The target is a MoaD family protein from Archaeoglobi.

Target sequence: MPKVKLFANFREIAGCKELEVSASKLSEIVEKLCRMYPEMKPLFEKEGYAHFAVNGKLVFDDVELKEDDVVAIFPPVSGG

Starting binder, a nanobody numbered sequentially along its chain: EVQLVESGGGLVQPGGSLRLSCTASGMSAIYYRMGWYRQAPGNQRELAATIDLVGDTDYADSVKGRFTISRDKNTVYLQMNSLKPEDTAVYYCHLGLYLGGRPRRDYWGQGTQVTVSS

Backbone model:
């Protein structure tokens, strides 16, 4: 299962730094997180806020995931 | 390229029902919201109903209890019951794509006419 690393308020909402999520696409991870943690929905809808990286590389659209992939979810760099 | 194909409009008497559908093709997004907006002659386009990635819905007050939005994959449906003359409008399918760290992209269907008249 892909490992999901959560930062900042994503981490605060989930109450954990990371978790494993069964998913084959990044959008499926987001869907499952929104079902598990409804308070995350506004963060994904906030324009320009949620950032995603897969294996350390920023992604800007849905992508397919492999079982050993590492997904990071984080806000913009502070200073806003 | 994202394309939205709408169907289901028409002419109906007051108290009647219609079901609109909209299929999105070519879409890719990390999070998204689909819905229906409507525009009556002389008015601005206004929200009727939306549904998000997890199936949570939101409705304009004027349609609550009468309209039901639902989604099956890339197809969204609007069941419109107890139709009134004031529901007469062009109904536009809307897709809001939320991308990581970038501005939201909005896509619109060409519109389907709904006319409620005796």
């Amino acid at each position: 299962m892909p490992k999901v690393k959560l930062f900042a308020n994503f981490r605060e909402i989930a109450g954990c730094k990371e978790l494993e999520v069964s998913a084959s696409k990044l959008s499926e991870i987001v869907e499952k997180l929104c079902r598990m943690y409804p308070e995350m929905k506004p963060l994904f809808e906030k324009e320009g806020y949620a950032h995603f990286a897969v294996n350390g590389k920023l992604v800007f659209d849905d992508v397919e995931l492999k079982e050993d992939d590492v997904v990071a979810i984080f806000p913009p760099v502070s200073g806003g | 390229e994202v394309q939205l194909v709408e169907s289901g409009g028409g002419l109906v008497q007051p108290g009647g029902s219609l079901r609109l559908s909209c299929t999105a093709s070519g879409m890719s997004a990390i999070y998204y919201r689909m819905g229906w907006y409507r525009q009556a002659p002389g008015n601005q386009r206004e929200l009727a109903a939306t549904i998000d990635l997890v199936g949570d819905t939101d409705y304009a007050d004027s349609v609550k209890g009468r309209f039901t939005i639902s989604r099956d994959k890339n197809t969204v449906y609007l069941q419109m019951n107890s139709l009134k003359p004031e529901d007469t409008a062009v109904y536009y399918c809307h897709l809001g794509l939320y991308l990581g760290g970038r501005p939201r992209r909005d896509y619109w269907g060409q519109g389907t006419q709904v006319t409620v008249s005796s």

All structures and binding effects here come from computation, not measurement.

## Mutant 1

I30F and Y31H change the binder's CDR1. I30 packs against target L26, V30, F52 and D61, while Y31 lies against target V30, F44 and E45 and hydrogen-bonds to E45. Would I regret ordering this pair, going by predicted binding?

Prediction: Probably; modelled binding gets far worse. No reliable pose emerges, so the new contacts are unknown. The mostly hydrophobic patch may be sensitive to side-chain shape. The starting design remains the baseline, the best so far.

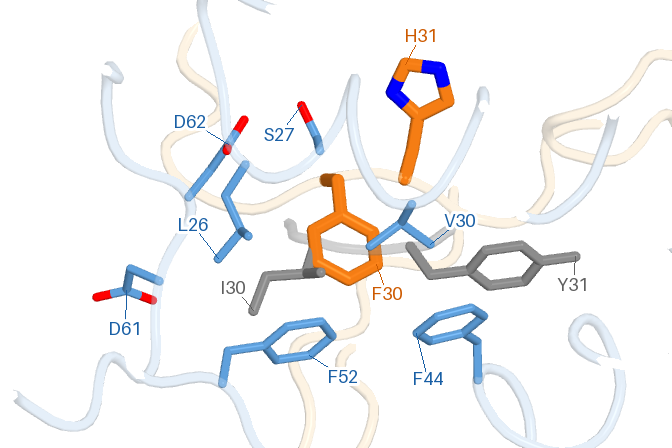
I30F and Y31H near target V30, F44 and F52, with old side chains gray, new ones orange and target residues blue. Throughout, dashed lines are the polar contacts of just the one model drawn; the text counts only contacts that most of the models share.

## Mutant 2

I30F returns with L99H and G100I in CDR3. Binder I30 sits on the hydrophobic patch, while L99 and G100 only graze the area around target F60. What verdict would you give their predicted binding?

Prediction: Unfavourable; computed binding drops sharply. F30 packs on target V30, F44 and F52 but misses L26 and D61, and I100 meets target F52 and F60. Binder S28 and A29 lose their hydrogen bonds to target D61, suggesting that the added bulk displaces CDR1.

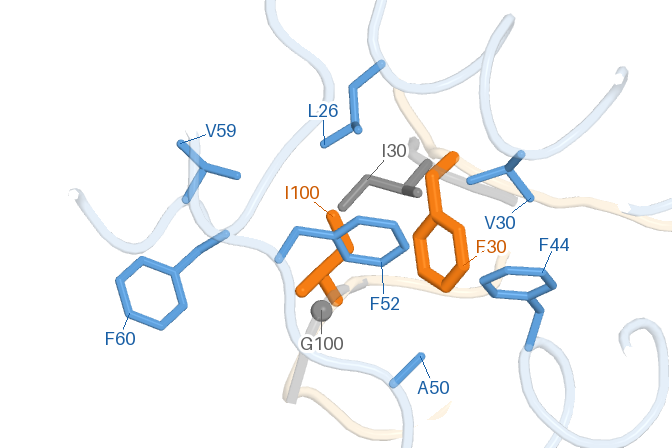
I30F and G100I with target V30, F44, F52 and F60.

## Mutant 3

D56N neutralizes a CDR2 residue that forms a salt bridge with target K41. R102M replaces a CDR3 arginine resting on target F60. Is this mutant predicted to out-bind the baseline?

Prediction: No, it falls far short. M102 keeps the F60 contact and adds a backbone hydrogen bond to target G48. However, N56 hardly reaches target K41, and binder D52 loses its own bridge to that lysine. Losing both charge pairs is a plausible cause.

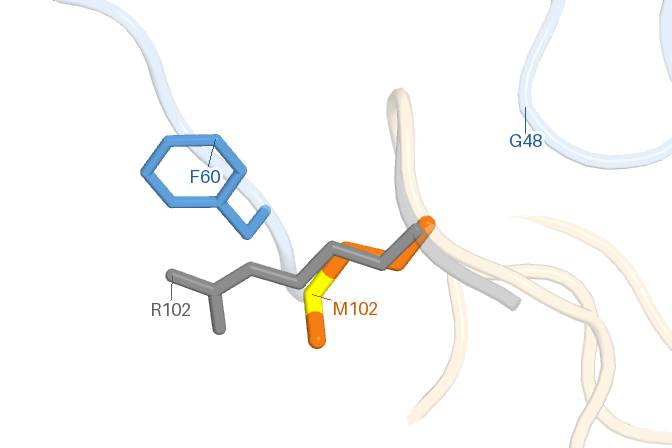
R102M beside target G48 and F60.

## Mutant 4

The edits are R33Y, D52E and Y98W, one in each binder loop. R33 forms a salt bridge with target E45, D52 pairs with target K41, and Y98 leans on E45. Would predicted binding make me regret this order?

Prediction: Probably; binding is expected to weaken greatly. E52 keeps its bridge, and W98 packs on target E45 and hydrogen-bonds to its backbone. Y33 finds no lasting contact, so the glutamate's loss of a partner may outweigh the new bond.

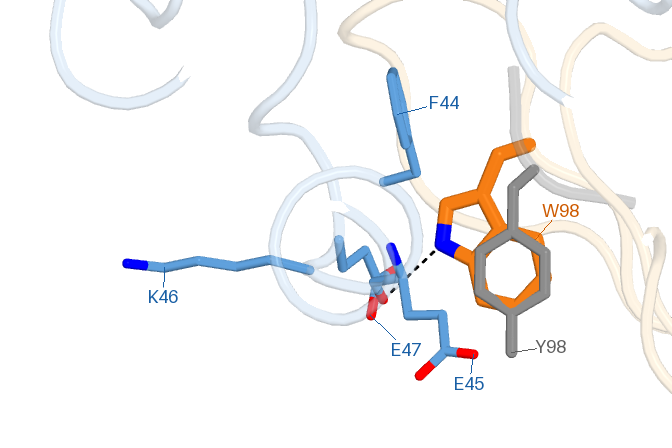
Y98W near target F44, E45 and E47.

## Mutant 5

Y31I replaces the binder tyrosine touching target V30, F44 and E45. L99I and P103F alter CDR3 residues that brush target F60 and E47, respectively. How would you rate the predicted binding?

Prediction: Unfavourable; it falls steeply. I31 packs on target F44 and F52 but cannot hydrogen-bond to E45, while I99 and F103 stay marginal. Binder G101 loses its backbone bond to target A50, and CDR1 trades bonds to target D61 for one to D62. Tyrosine's combination of ring and hydroxyl may be what is missed.

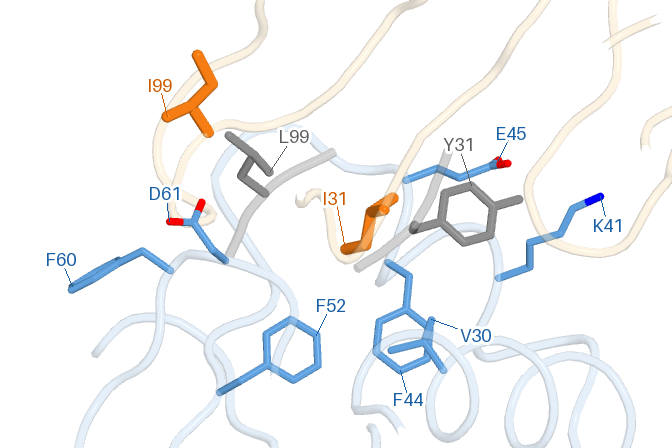
Y31I and L99I with target F44, E45, F52 and F60.

## Mutant 6

L53V shortens a CDR2 side chain lying against target E31. P103N replaces the CDR3 proline that skims target E47. Can this mutant beat the baseline in predicted binding?

Prediction: Yes, it can. Both new residues contact much what the old ones did. Elsewhere, binder Y31 reaches target C34, and binder G100 and R102 gain backbone hydrogen bonds to target F60 and G48. The loops may settle more closely, though neither edit is isolated. Both carry forward into the new baseline.

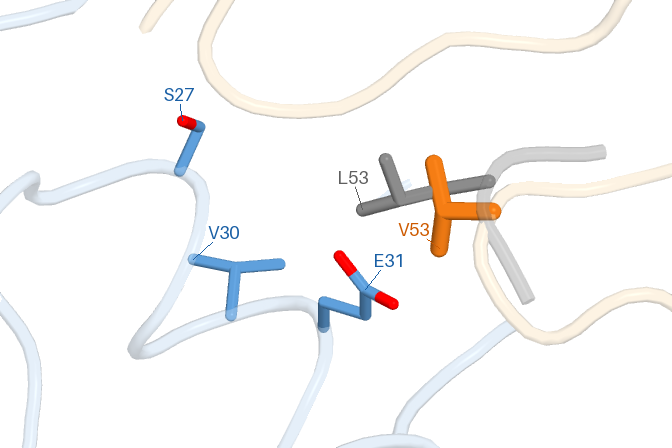
L53V next to target S27, V30 and E31.

## Mutant 7

R33Y and D52L replace the binder's salt-bridge partners for target E45 and K41. R102K changes a residue that packs on target F60 and bonds to G48 through the backbone. Is this an order I would regret, on predicted binding?

Prediction: Probably; computed binding is much poorer, with no dependable pose. Lysine preserves the charge at 102, so removing two salt bridges seems the likelier explanation.

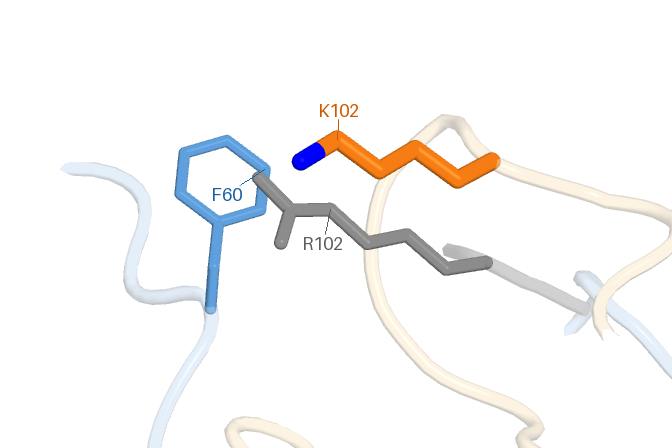
R102K beside target F60.

## Mutant 8

G96A, G100P and N103P all lie in CDR3. Binder G96 has no lasting target contact, G100 donates a backbone hydrogen bond to target F60, and N103 grazes target E47. What is your verdict on predicted binding?

Prediction: Favourable; it goes up. Proline cannot donate that hydrogen bond, but P100 packs on target F52 and F60, while A96 and the restored P103 add little contact. CDR1 exchanges its bonds to target D61 for one from binder S28 to target D62. Aromatic packing and a stiffer loop could both help. All three edits join the baseline.

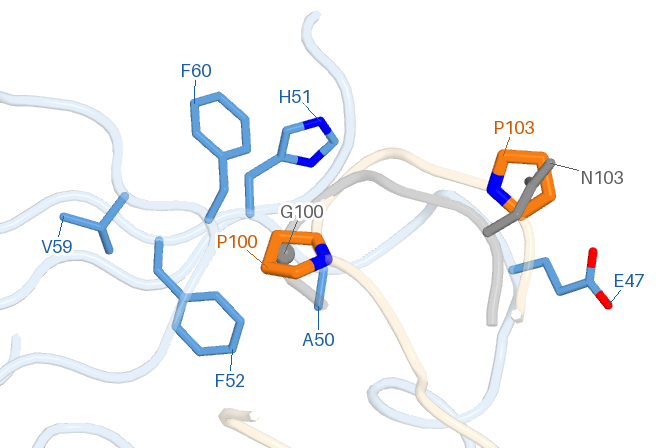
G100P and N103P with target E47, F52 and F60.

## Mutant 9

Y31R replaces the binder ring against target F44 and E45. V54W enlarges a CDR2 residue that packs on target E31, C34 and R35, with a backbone hydrogen bond to R35. Should this mutant out-bind the baseline in the model?

Prediction: No, it falls well behind and has no trustworthy pose. Arginine could in principle pair with target E45, but it may miss tyrosine's packing, and tryptophan may fit poorly against the helix.

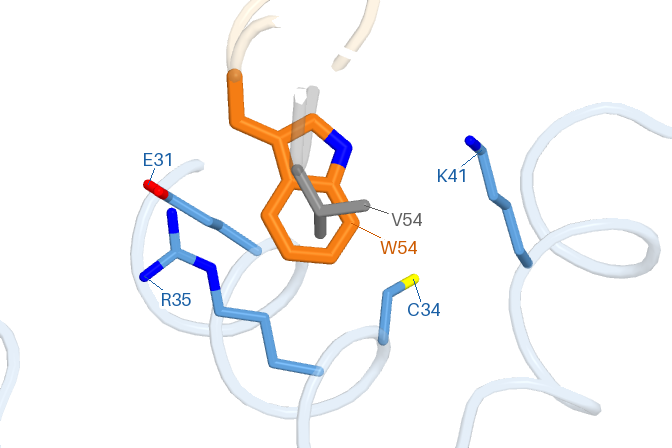
V54W by target E31, C34 and R35.

## Mutant 10

V54R and P100I change binder residues resting on the target's E31–R35 helix and its F52/F60 pair, respectively. Would I regret this pair, judging by computed binding?

Prediction: Probably; predicted binding deteriorates badly, and the pose is unresolved. R54 would bring positive charge near target R35, while I100 gives up proline's backbone constraint. Either could be responsible.

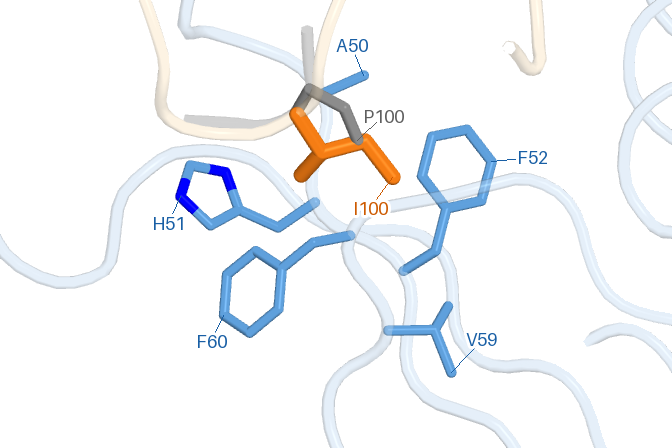
P100I near target H51, F52 and F60.

## Mutant 11

D52H and D56N replace both binder aspartates paired with target K41. R102S shortens a residue whose backbone bonds to target G48. What verdict does predicted binding deserve?

Prediction: Unfavourable; it goes far down, without a credible pose. As in mutant 3, leaving target K41 without its acidic partners is a likely cause, though R102S may contribute.

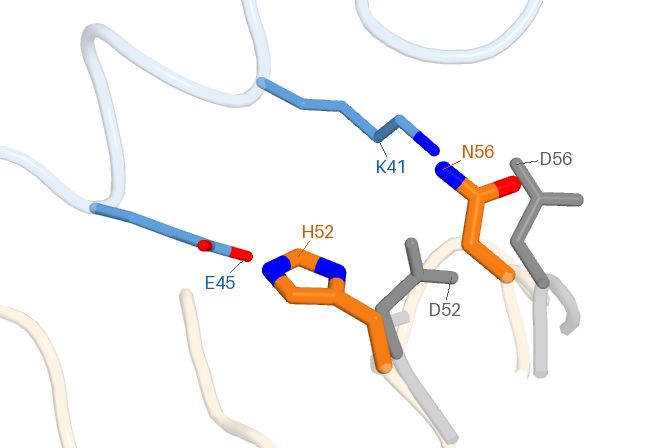
D52H and D56N near target K41 and E45, with the mutant laid onto the baseline's pose.

## Mutant 12

R33H replaces the binder arginine bridged to target E45. D58N in CDR2 and L99P in CDR3 alter residues with no persistent target contact. Can the mutant out-bind the baseline, as modelled?

Prediction: Yes, it can. H33 both hydrogen-bonds to and packs on target E45, while N58 and P99 remain out of contact. Binder S28 and I30 gain contacts with target D62, and binder Y31 with target V30. Histidine may let CDR1 seat better and proline may steady CDR3, but the credit cannot be divided. This becomes the baseline.

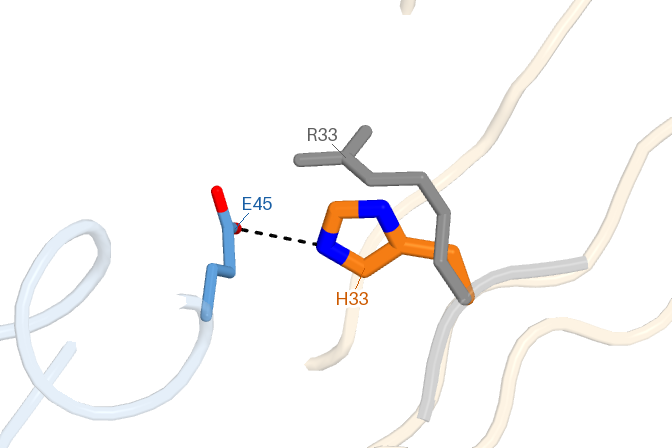
R33H beside target E45.

## Mutant 13

The edits are Y31E, V54T and R102Y. Binder Y31 touches target V30, F44 and E45, V54 rests on the target's E31–R35 helix, and R102 bonds to target G48. Would the binding prediction make me regret ordering them?

Prediction: Probably; expected binding is far weaker, and no convincing pose forms. Glutamate at 31 removes the ring and would face the like charge of target E45, making it the leading suspect.

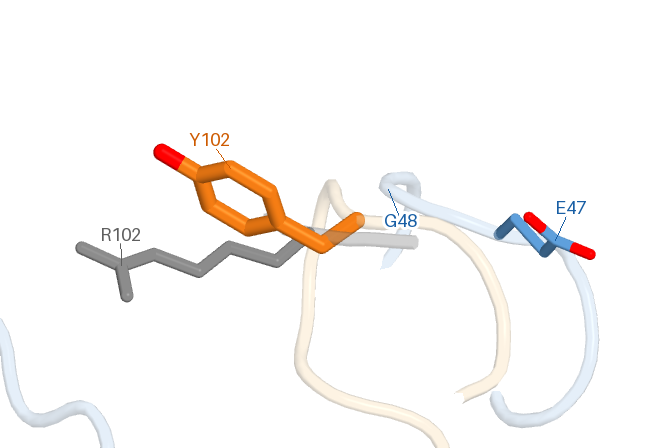
R102Y near target E47 and G48, with the mutant laid onto the baseline's pose.

## Mutant 14

D56A removes a binder carboxylate paired with target K41. P100M puts a flexible chain where proline meets target F52 and F60. How would you judge the predicted binding?

Prediction: Unfavourable; it drops heavily. A56 loses contact. M100 keeps both aromatic contacts and adds target H51, but binder G101 and R102 lose their backbone bonds to target A50 and G48. The extra packing apparently cannot repay those bonds and the salt bridge.

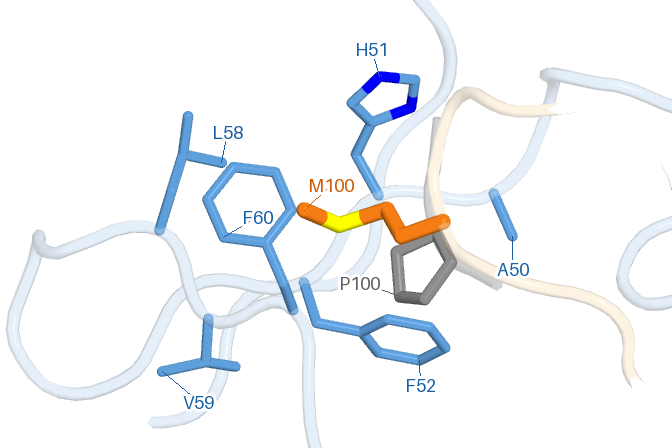
P100M with target H51, F52 and F60.

## Mutant 15

S28H, H33Y and G101I replace binder residues that hydrogen-bond to target D62, E45 and A50, respectively. Is this mutant expected to out-bind the baseline?

Prediction: No, it trails by a wide margin. H28 keeps only the backbone-to-backbone bond, and Y33 preserves histidine's contacts. I101 packs on target H51 and F60, but its bond to A50 disappears, as does binder R102's to target G48. A branched side chain may distort this stretch of CDR3.

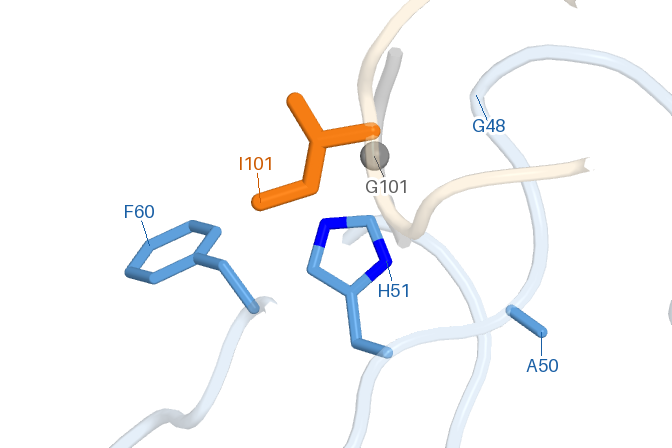
G101I among target G48, A50, H51 and F60.

## Mutant 16

S28D and I30D add two acids to CDR1. Binder S28 bonds to the backbone of target D62, and I30 packs on target L26, V30, F52, D61 and D62. Would I regret the order, going by modelled binding?

Prediction: Probably; computed binding falls a long way, and the pose is uncertain. D30 would put charge on a hydrophobic patch, and target D61 and D62 could repel both acids.

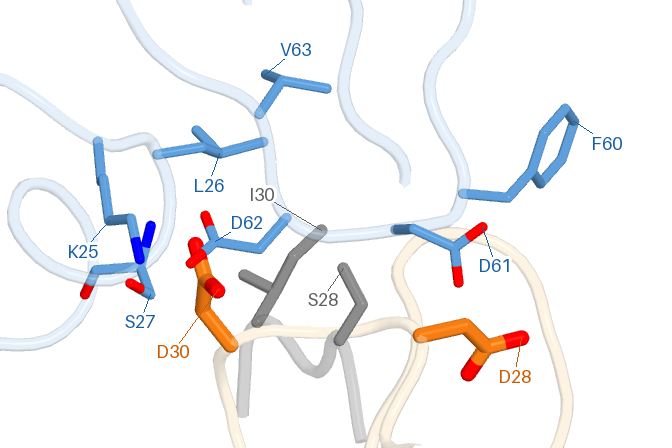
S28D and I30D near target L26, D61 and D62, with the mutant laid onto the baseline's pose.

## Mutant 17

The edits are A29N, G101N and P103H. Binder A29 brushes target S27 and D62, G101 bonds to the backbone of target A50, and P103 skims target E47. What verdict would you give on predicted binding?

Prediction: Unfavourable; it declines sharply. N29 stays peripheral, N101 keeps the A50 bond while packing on target H51 and F60, and H103 hydrogen-bonds to target E47. These contacts do not explain the loss. The loop's shape may depend on glycine at 101.

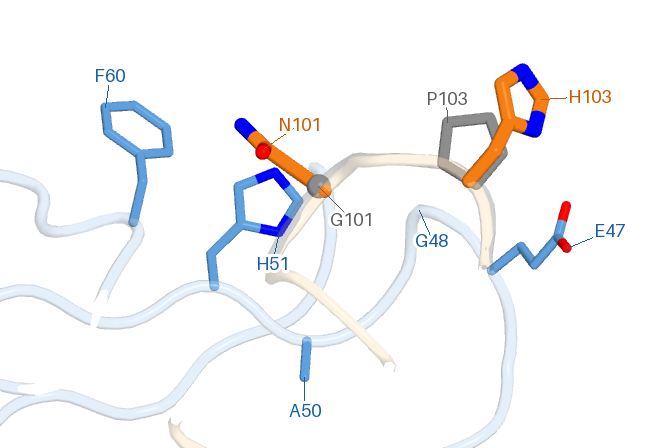
G101N and P103H with target E47, A50, H51 and F60.

## Mutant 18

H33R, V53L and P100G restore three starting residues. Binder H33 engages target E45, V53 now only grazes target E31, and P100 packs on target F52 and F60. Can this combination out-bind the baseline in the prediction?

Prediction: No, it falls short. R33 regains its salt bridge, L53 packs on target V30 and E31, and G100 bonds to the backbone of target F60. However, proline's packing is gone, CDR1 loses contacts with target V30 and D62, and binder D52 lies near the like-charged target E45. The three baseline residues seem to fit better as a set.

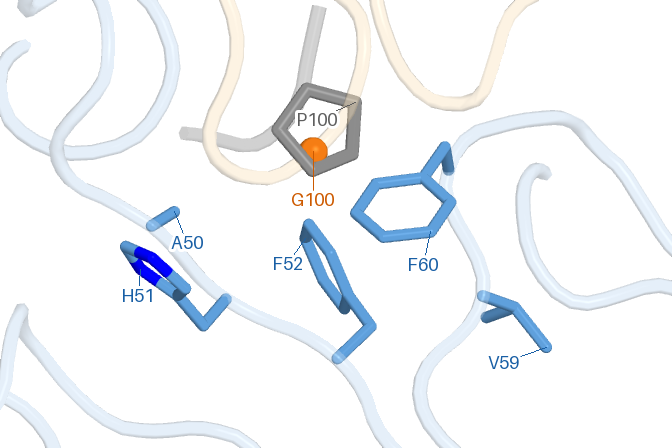
P100G near target F52, V59 and F60.

## Mutant 19

S28R and R102Q alter binder residues that hydrogen-bond to the backbones of target D62 and G48. Y98F removes the hydroxyl from a ring lying on target E45. Would I regret ordering this, given its predicted binding?

Prediction: Not really; computed binding is about unchanged. R28 keeps the backbone-to-backbone bond and adds a salt bridge to target D61. F98 and Q102 retain their contacts, while binder R104 loses a hydrogen bond to target E47. The edits may be individually mild or may offset each other, and the baseline stands.

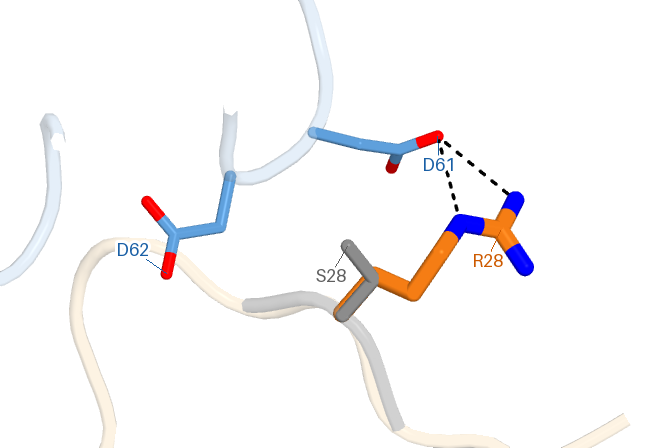
S28R beside target D61 and D62.

## What the target wants

Mutant 12 is the best design overall, predicted to bind far better than the start. It carries R33H, L53V, D58N, G96A, L99P and G100P.

Final sequence: EVQLVESGGGLVQPGGSLRLSCTASGMSAIYYHMGWYRQAPGNQRELAATIDVVGDTNYADSVKGRFTISRDKNTVYLQMNSLKPEDTAVYYCHLALYPPGRPRRDYWGQGTQVTVSS

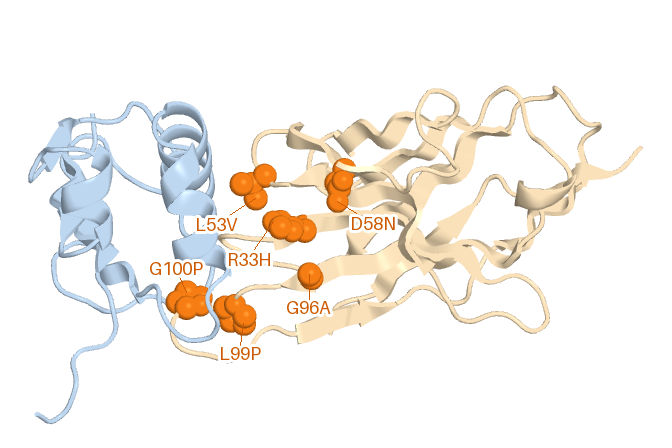
The final complex, with the target pale blue, the binder pale orange and side chains that differ from the start as orange spheres.

Because edits always came in groups, each preference is an inference. In CDR1, the predictions favor a branched aliphatic I30 on target L26, V30 and F52, and Y31's ring and hydroxyl against target F44 and E45. A compact hydrogen-bonding H33 also suits E45. In CDR2, they favor acidic D52 and D56 for target K41, and a small hydrophobic V54 against the helix.

In CDR3, they favor an aromatic residue at 98, P100 on target F52 and F60, and G101, with backbone bonds from 101 and 102 to target A50 and G48. There appears to be some latitude at 28, 98 and 102, where arginine, phenylalanine and glutamine are tolerated together.

The predictions argue against phenylalanine at 30, replacing Y31, tyrosine at 33, bulk at 54 or 101, acids facing target E45, D61 or D62, and removing the partners of target K41. Extra contacts alone do not ensure better predicted binding.